# Substitutions in a minibinder against a Gordonia ArsR family regulator

A leucine on a helix, with lysines close by, marks the binding site on the target, a putative ArsR family transcriptional regulator from Gordonia. The binder has 67 residues in three helices. All structures and outcomes here are computed predictions of the interface, not measurements.

Target sequence: MYAHDEVRGWGAQGPSDDVIDAASVLLRMLADPTRMRILWLLGRREYDVATLAEDLQTARPAVSQHLAKLKLAGLVQSSKDGRRSVYSLRGLHLHELLTEVFSAADHQANALPDHRYNASMSPGRGRAG

Starting binder: SEKERIERFKELFKEWAREFLKEKGELDDEMALEVEYAAEMIEEVMKANPGFTEEDLRNLAKRFAGA

Predicted structure:
Amino acid sequence: MYAHDEVRGWGAQGPSDDVIDAASVLLRMLADPTRMRILWLLGRREYDVATLAEDLQTARPAVSQHLAKLKLAGLVQSSKDGRRSVYSLRGLHLHELLTEVFSAADHQANALPDHRYNASMSPGRGRAG
Amino acid sequence: SEKERIERFKELFKEWAREFLKEKGELDDEMALEVEYAAEMIEEVMKANPGFTEEDLRNLAKRFAGA
């Protein structure tokens, strides 16, 4: 009996209100394209602000603000490497979660006929309206 | 007012986060700036959680600082 207790399977009622509220906060943190990109990159390796800003082609102050938000939400952590802070994902499941979110979004986009890429055709040749 | 309470919570968050970072020997200019940016989020946190208390705020600052 102990094995299935470690694989949390909520019943028909689902998780508690506290878990639902925490999940809502988490999802609001993920609902930003730049923050999703930051989290994806951090899932691959550690970054400081400068290198993250370069890879994202985003101003350092904006990246710092996003990192502070993610750190406040408990999704990233930092440690000192000399005088600079190096950031990483906090927790083992966040990268997997993002992978599933991206997979679901990709399937949804492919299911919409007008989202089928006309990469072999000019984007400006679609129907008007 | 509600705005005054939010500003008070922002200031408390900054004070506690700085204290926790200082105890770890990690408070420098970079971390102080991060504390300022995180404090700007406190209004959104309070709006998302109307029952948010000063105890919740202190725990948040502690977690932010990695303490």

That leucine, target Leu72, initially contacts binder Phe13, Ala38, Met41, Leu60 and Phe64. Binder Tyr37 rests against target Ser64 and Gln65. Binder Asp28 and Glu30 form salt bridges with target Lys80, while binder Glu34 pairs with target Lys71 and hydrogen-bonds to target Tyr87. Every substitution is in the binder, and each variant is compared with the working design, the best so far.

1. L60W/R63E changes a leucine touching target Leu72 and an arginine that hydrogen-bonds to the Leu72 backbone near target Arg90. The variant is predicted to lose much of its affinity. No reliable bound structure emerges. Tryptophan may crowd the site, or the lost hydrogen bond may outweigh any relief of repulsion from Arg90.

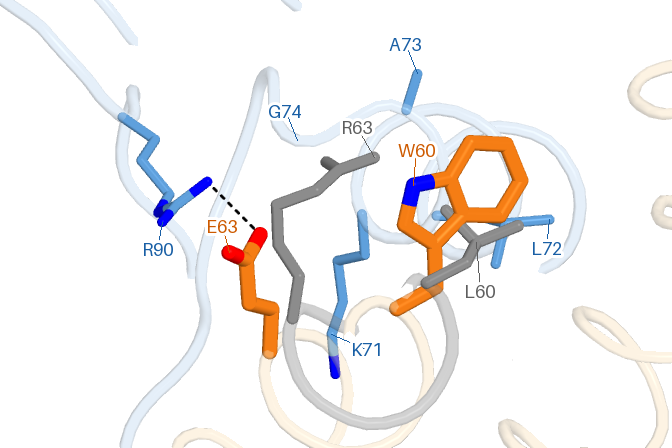
R63E and L60W near target Leu72 and Arg90, with old side chains gray, new ones orange and target residues blue. Here and below, any dashes link polar atoms that lie close in one sampled model; the text goes by what most predictions agree on, which may be fewer bonds.

2. K22R/M41G replaces a helix 1 lysine with no stable target contact and a helix 2 methionine lying against target Lys69 and Leu72. The pair appears to improve predicted binding and is carried forward. Arg22 remains unengaged and Gly41 only grazes Leu72, but binder Ile42 now meets Leu72 and binder Ala48 reaches target Val25. Removing the methionine probably lets helix 2 settle closer.

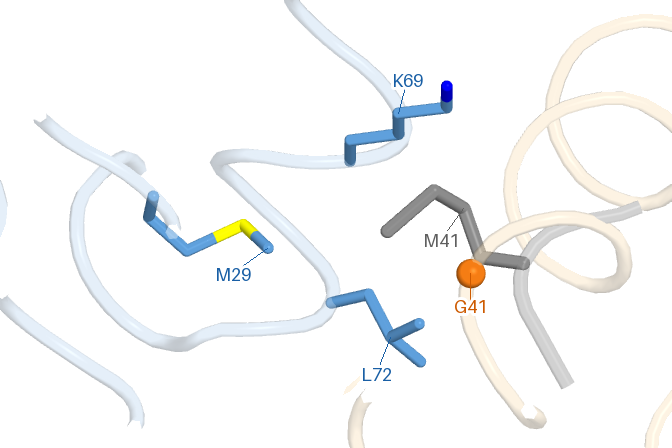
M41G beside target Met29, Lys69 and Leu72.

3. I42F/F64E alters residues that both touch target Leu72; Phe64 also meets target Lys71 through packing and a backbone hydrogen bond. Predicted binding falls steeply. The binder cannot be placed reliably, perhaps because extra bulk or a charge beside Leu72 disrupts the nonpolar cluster.

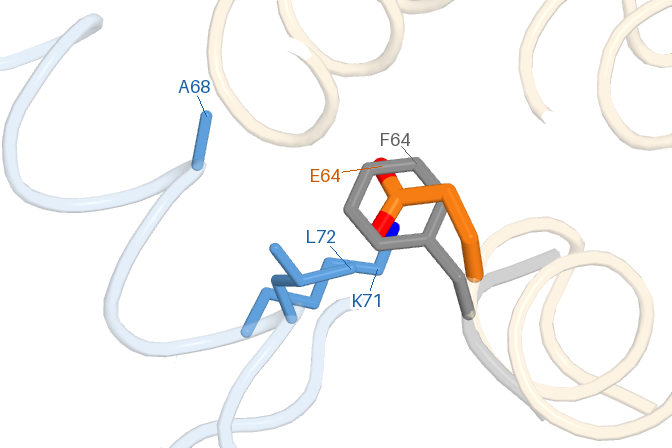
F64E overlaid on the earlier design's pose, near target Ala68, Lys71 and Leu72.

4. Y37N/F64Q removes the aromatic rings lying against target Ser64 and Gln65 and against target Lys71 and Leu72, respectively. The variant is expected to bind far more weakly. Asn37 reaches only Gln65, and Gln64 retains only the backbone hydrogen bond. The smaller, polar amides seem unable to cover the same surface.

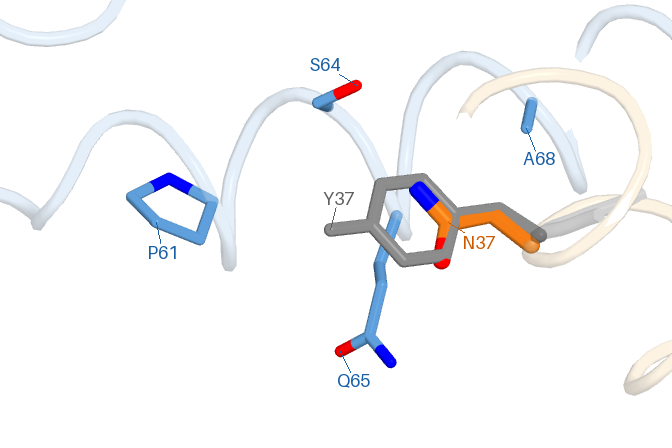
Y37N beside target Pro61, Ser64, Gln65 and Ala68.

5. E30D/A38S/E44D/L60I changes Glu30, bonded to target Lys80 and Ser85; Ala38, on target Ala68 and Leu72; Glu44, grazing target Met29; and Leu60, on Leu72. The set appears to impair modelled binding severely. Asp30 loses its bonds, Asp44 has no stable contact, and Ser38 hydrogen-bonds to the Ala68 backbone. Ile60 only skims Leu72, which binder Phe64 also leaves, so looser packing may contribute.

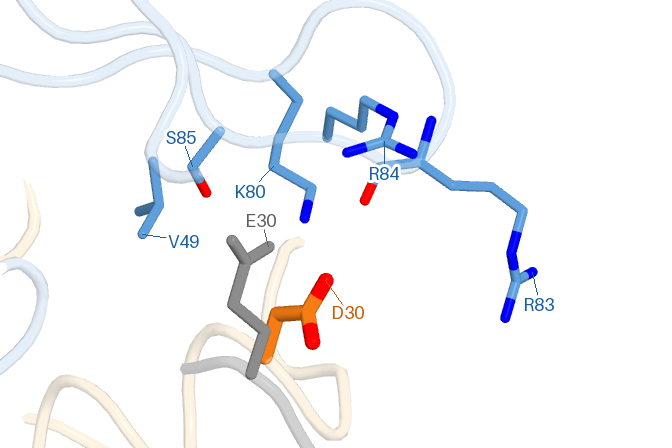
E30D near target Lys80, Arg83 and Ser85.

6. E26Y/D28M/A48Y/F64W replaces loop residues that respectively graze and pair with target Lys80, an alanine on target Val25, and the phenylalanine on target Lys71 and Leu72. Computed binding drops sharply. Tyr26 meets Lys80, Tyr48 meets target Arg28, and Trp64 keeps its packing partners, but Met28 disengages. Binder Glu30 and Glu34 also lose their salt bridges, which new polar contacts elsewhere apparently cannot replace.

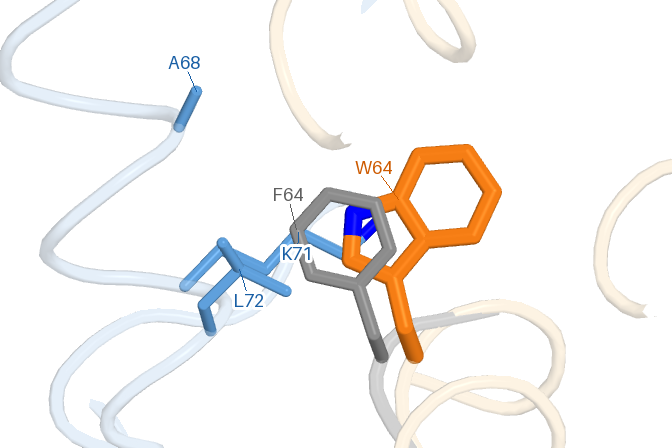
F64W beside target Ala68, Lys71 and Leu72.

7. F13Y/G41L modifies a helix 1 ring on target Leu72 and the glycine grazing that residue. The variant is predicted to lose substantial affinity. Tyr13 keeps its contact and Leu41 meets target Lys69 and Leu72, but binder Ala48 leaves target Val25 and binder Glu30 loses its salt bridge. Like the original methionine, leucine may hold helix 2 away.

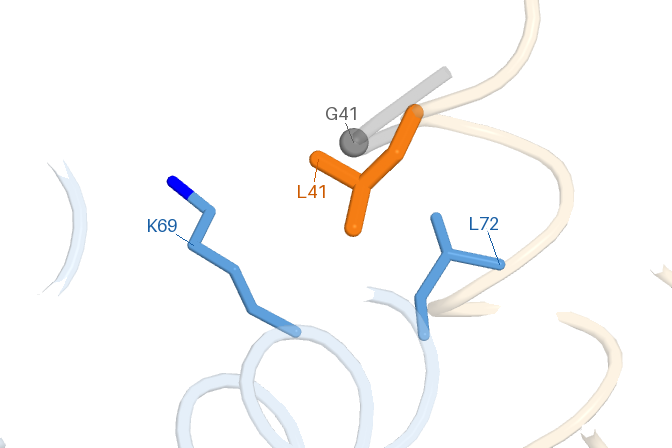
G41L beside target Lys69 and Leu72.

8. Y37S/F64I exchanges the tyrosine on target Ser64 and Gln65 and the phenylalanine on target Lys71 and Leu72. The pair appears to weaken predicted binding greatly. Ile64 preserves the old contacts, whereas Ser37 reaches only Gln65, and binder Ala48 leaves target Val25. Reduced surface coverage is a plausible cause, though neither substitution is isolated.

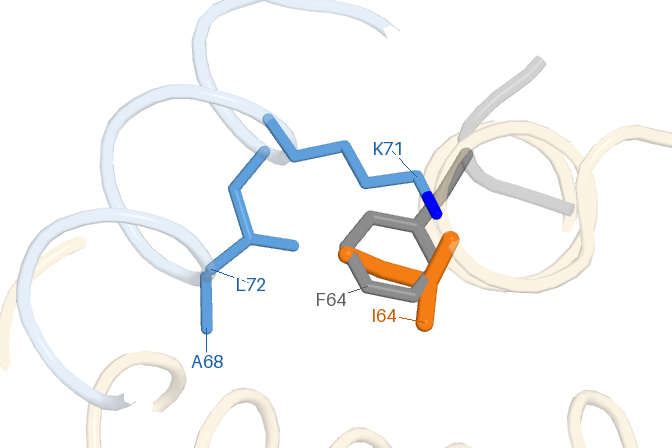
F64I beside target Ala68, Lys71 and Leu72.

9. F13A/Y37D replaces the ring on target Leu72 and the ring on target Ser64 and Gln65. Modelled binding goes far down. Ala13 loses contact, while Asp37 hydrogen-bonds to Ser64 and still touches Gln65. New packing against target Asp21, Val25 and Arg28 seemingly fails to compensate for the missing rings.

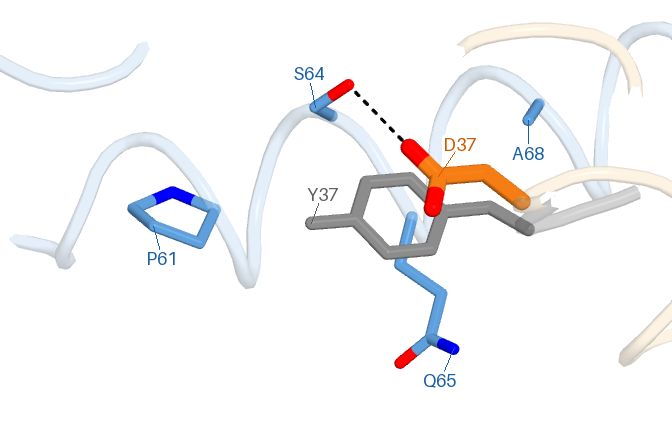
Y37D beside target Pro61, Ser64, Gln65 and Ala68.

10. E44D/N49I changes a helix 2 glutamate grazing target Met29 and a loop asparagine grazing target Asp21 and Val25. The variant is predicted to gain affinity and becomes the working design. Asp44 forms salt bridges with target Arg28 and Lys69, and Ile49 sits against Asp21 and Val25. Binder Val45 and Lys47 also reach target Leu72 and Arg28, respectively. Charge pairing and nonpolar packing may both help, although Asp44 makes no such bridges in variant 5, suggesting that context matters.

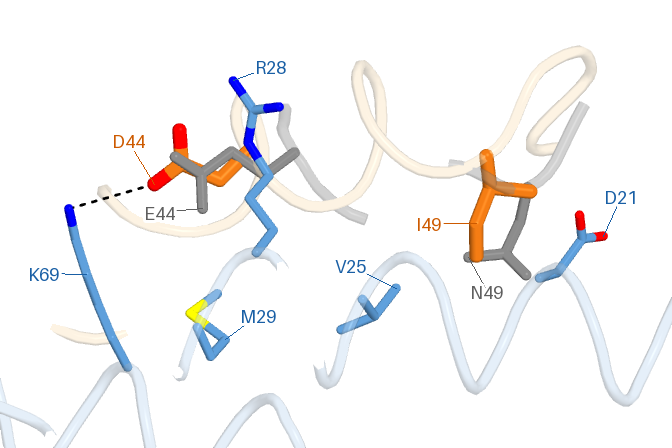
E44D and N49I near target Asp21, Val25, Arg28 and Lys69.

11. R22K/A48E changes an unengaged arginine and an alanine that touches target Ser24 and Val25, with a backbone hydrogen bond to Ser24. The pair appears to impair computed binding. Glu48 gains a salt bridge to target Arg28, but binder Lys47 leaves Arg28 and binder Asp44 parts from target Lys69. The added acid may disturb the existing charge network.

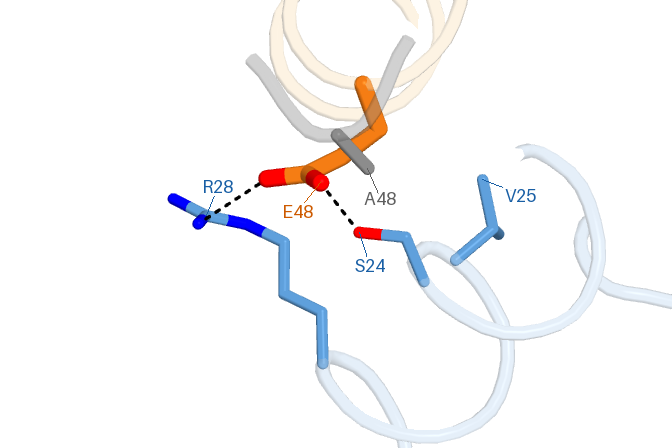
A48E beside target Ser24, Val25 and Arg28.

12. I49K/F64W replaces the isoleucine on target Asp21 and Val25 and the phenylalanine on target Lys71 and Leu72. Predicted binding declines steeply. Both new residues keep those partners, although binder Glu34 loses packing against Lys71 and binder Ala48 loses its backbone hydrogen bond. These modest shifts do not explain so large a loss.

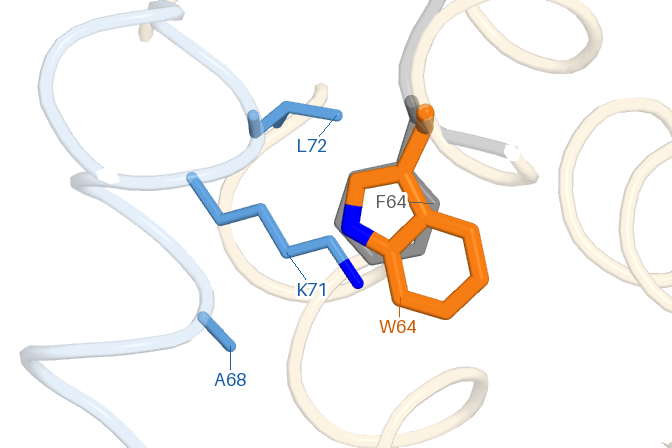
F64W with target Ala68, Lys71 and Leu72.

13. V45I/K47E/A48V/A67V alters Val45, on target Leu72; Lys47, on target Arg28; Ala48, on target Ser24 and Val25; and the unengaged terminal alanine. The variant is expected to gain affinity and is carried forward. Ile45 spans Val25 and Leu72, Glu47 forms a salt bridge with Arg28, Val48 extends its packing to Arg28, and Val67 stays free. Slightly larger nonpolar groups and a complementary charge plausibly improve the fit together.

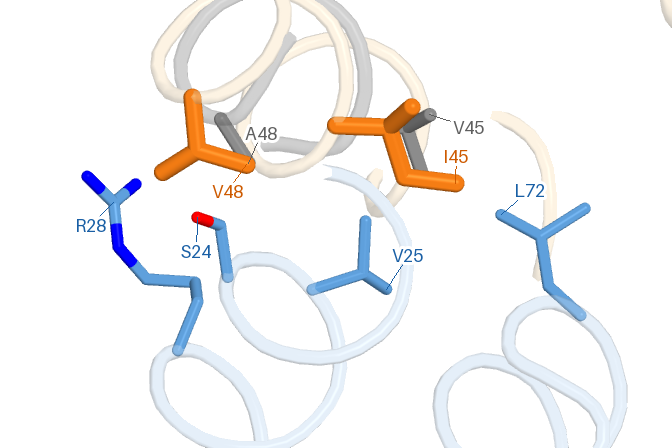
A48V and V45I near target Ser24, Val25, Arg28 and Leu72.

14. I42W/F64E replaces the isoleucine on target Leu72 and the phenylalanine on target Lys71 and Leu72. The pair appears to impair predicted binding severely. As in variant 3, no dependable complex results, again suggesting that bulk at 42, charge at 64, or both suit this patch poorly.

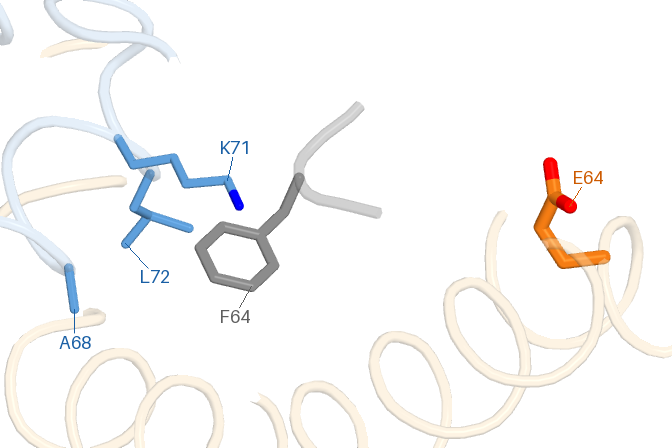
F64E superimposed on the earlier design's pose, beside target Ala68, Lys71 and Leu72.

15. E30L/I49R changes the glutamate bonded to target Lys80 and Ser85 and the isoleucine on target Asp21 and Val25. Computed binding stays about level, and the working design is retained. Leu30 trades its polar bonds for packing against target Lys80 and Arg84, while Arg49 keeps the old packing and adds a salt bridge to Asp21. The effects may cancel, or both may be small.

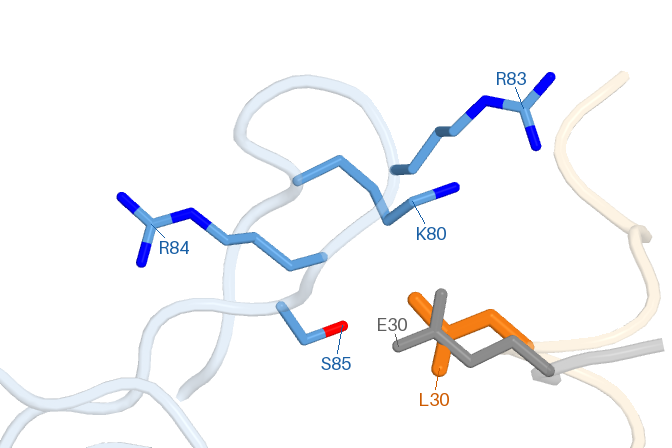
E30L near target Lys80, Arg83, Arg84 and Ser85.

16. E40H/D44K/I45L/R63K alters Glu40, grazing target Lys69; Asp44, paired with target Arg28 and Lys69; Ile45, on target Val25 and Leu72; and Arg63, near target Arg90. The variant is predicted to lose much of its affinity. Its placement is uncertain, but repulsion of Lys44 by Arg28 and Lys69 is a likely contributor.

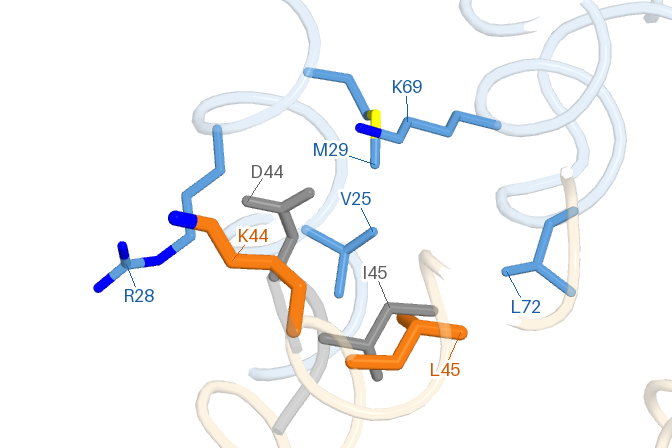
D44K and I45L near target Val25, Arg28, Lys69 and Leu72.

17. D44W/R63W replaces the aspartate bridging target Arg28 and Lys69 and the arginine near target Arg90. The pair appears to reduce modelled binding greatly. Trp44 lies against target Arg28, Met29 and Arg35, and Trp63 against target Lys71, Gly74 and Arg90. Binder Ala38 and Ile45 lose packing, and the added surface probably cannot replace the aspartate's salt bridges.

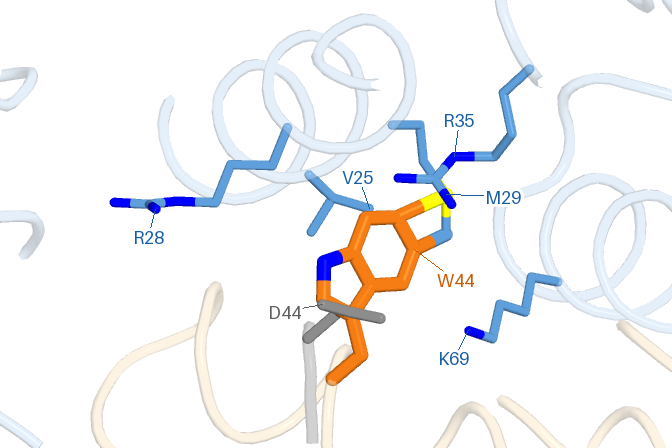
D44W near target Arg28, Met29, Arg35 and Lys69.

18. M31W/G41I changes a methionine grazing target Lys71 and the glycine grazing target Lys69 and Leu72. Predicted binding goes down sharply. Trp31 meets Lys71, and Ile41 contacts target Met29, Lys69, Leu72 and Ala73. However, binder Ile42 leaves Leu72 and binder Asp44 parts from Lys69, again suggesting that a large residue at 41 displaces its neighbors.

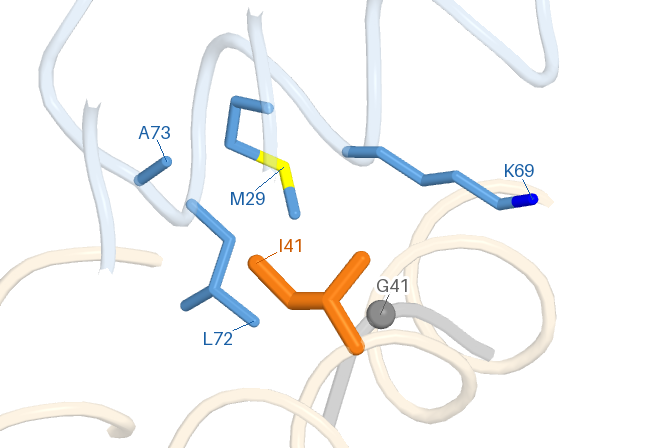
G41I beside target Met29, Lys69, Leu72 and Ala73.

19. F13W/E30R changes the ring on target Leu72 and the glutamate bonded to target Lys80 and Ser85. The variant is expected to roughly keep the affinity of the working design and is not adopted. Trp13 still touches Leu72, Arg30 only brushes target Arg83 and Ser85, and binder Arg63 hydrogen-bonds to the backbone of target Ala73. The Glu30 salt bridge seems dispensable or readily compensated.

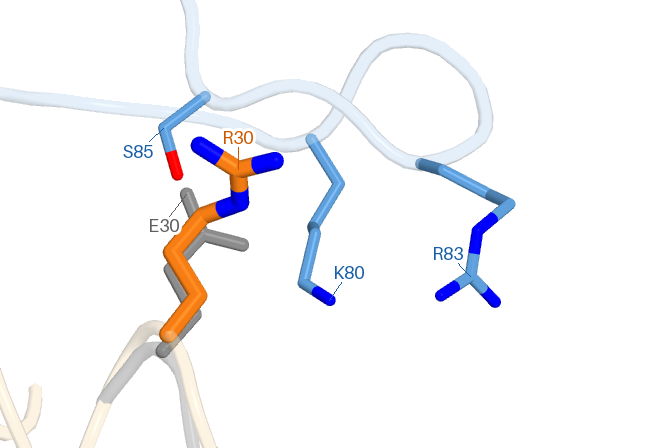
E30R near target Lys80, Arg83 and Ser85.

The best design overall is variant 13, carrying K22R/M41G/E44D/V45I/K47E/A48V/N49I/A67V. Its predicted binding is far better than that of the starting binder, and its interface is modelled with confidence.

Final binder: SEKERIERFKELFKEWAREFLREKGELDDEMALEVEYAAEGIEDIMEVIPGFTEEDLRNLAKRFAGV

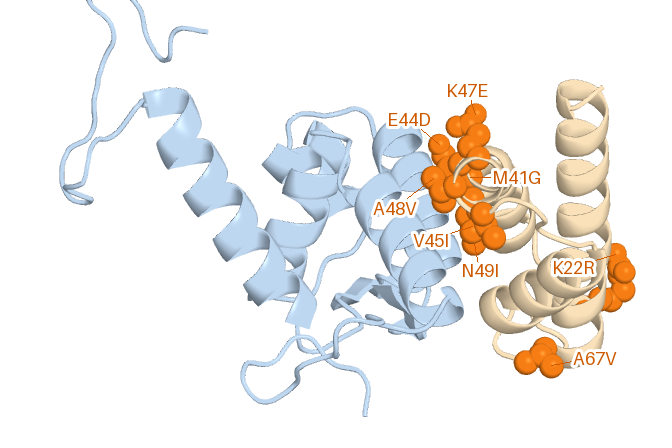
The final complex, with the target pale blue, the binder pale orange and side chains that differ from the start as orange spheres.

The predictions favor a nonpolar cluster around target Leu72, supplied by binder Phe13, Ile42, Ile45, Leu60 and Phe64. Tryptophan seems tolerated at 13, whereas every variant replacing Phe64 or Tyr37 fares far worse. Binder Tyr37 covers target Ser64 and Gln65, Ala38 fits against target Ala68, and glycine at 41 appears to let helix 2 approach closely. Branched nonpolar residues at binder 45, 48 and 49 extend the interface over target Val25, although arginine can also serve at 49.

They also favor acids facing the target's basic residues: binder Asp44 at Arg28 and Lys69, Glu47 at Arg28, and Glu34 at Lys71. Position 30 is more permissive. Because substitutions always come in groups, these individual preferences remain inferences. With that limit, the predictions argue against bulk at 41 or 42, basic or bulky residues at 44, small polar residues at 37, polar residues at 64, and new contacts that displace existing packing.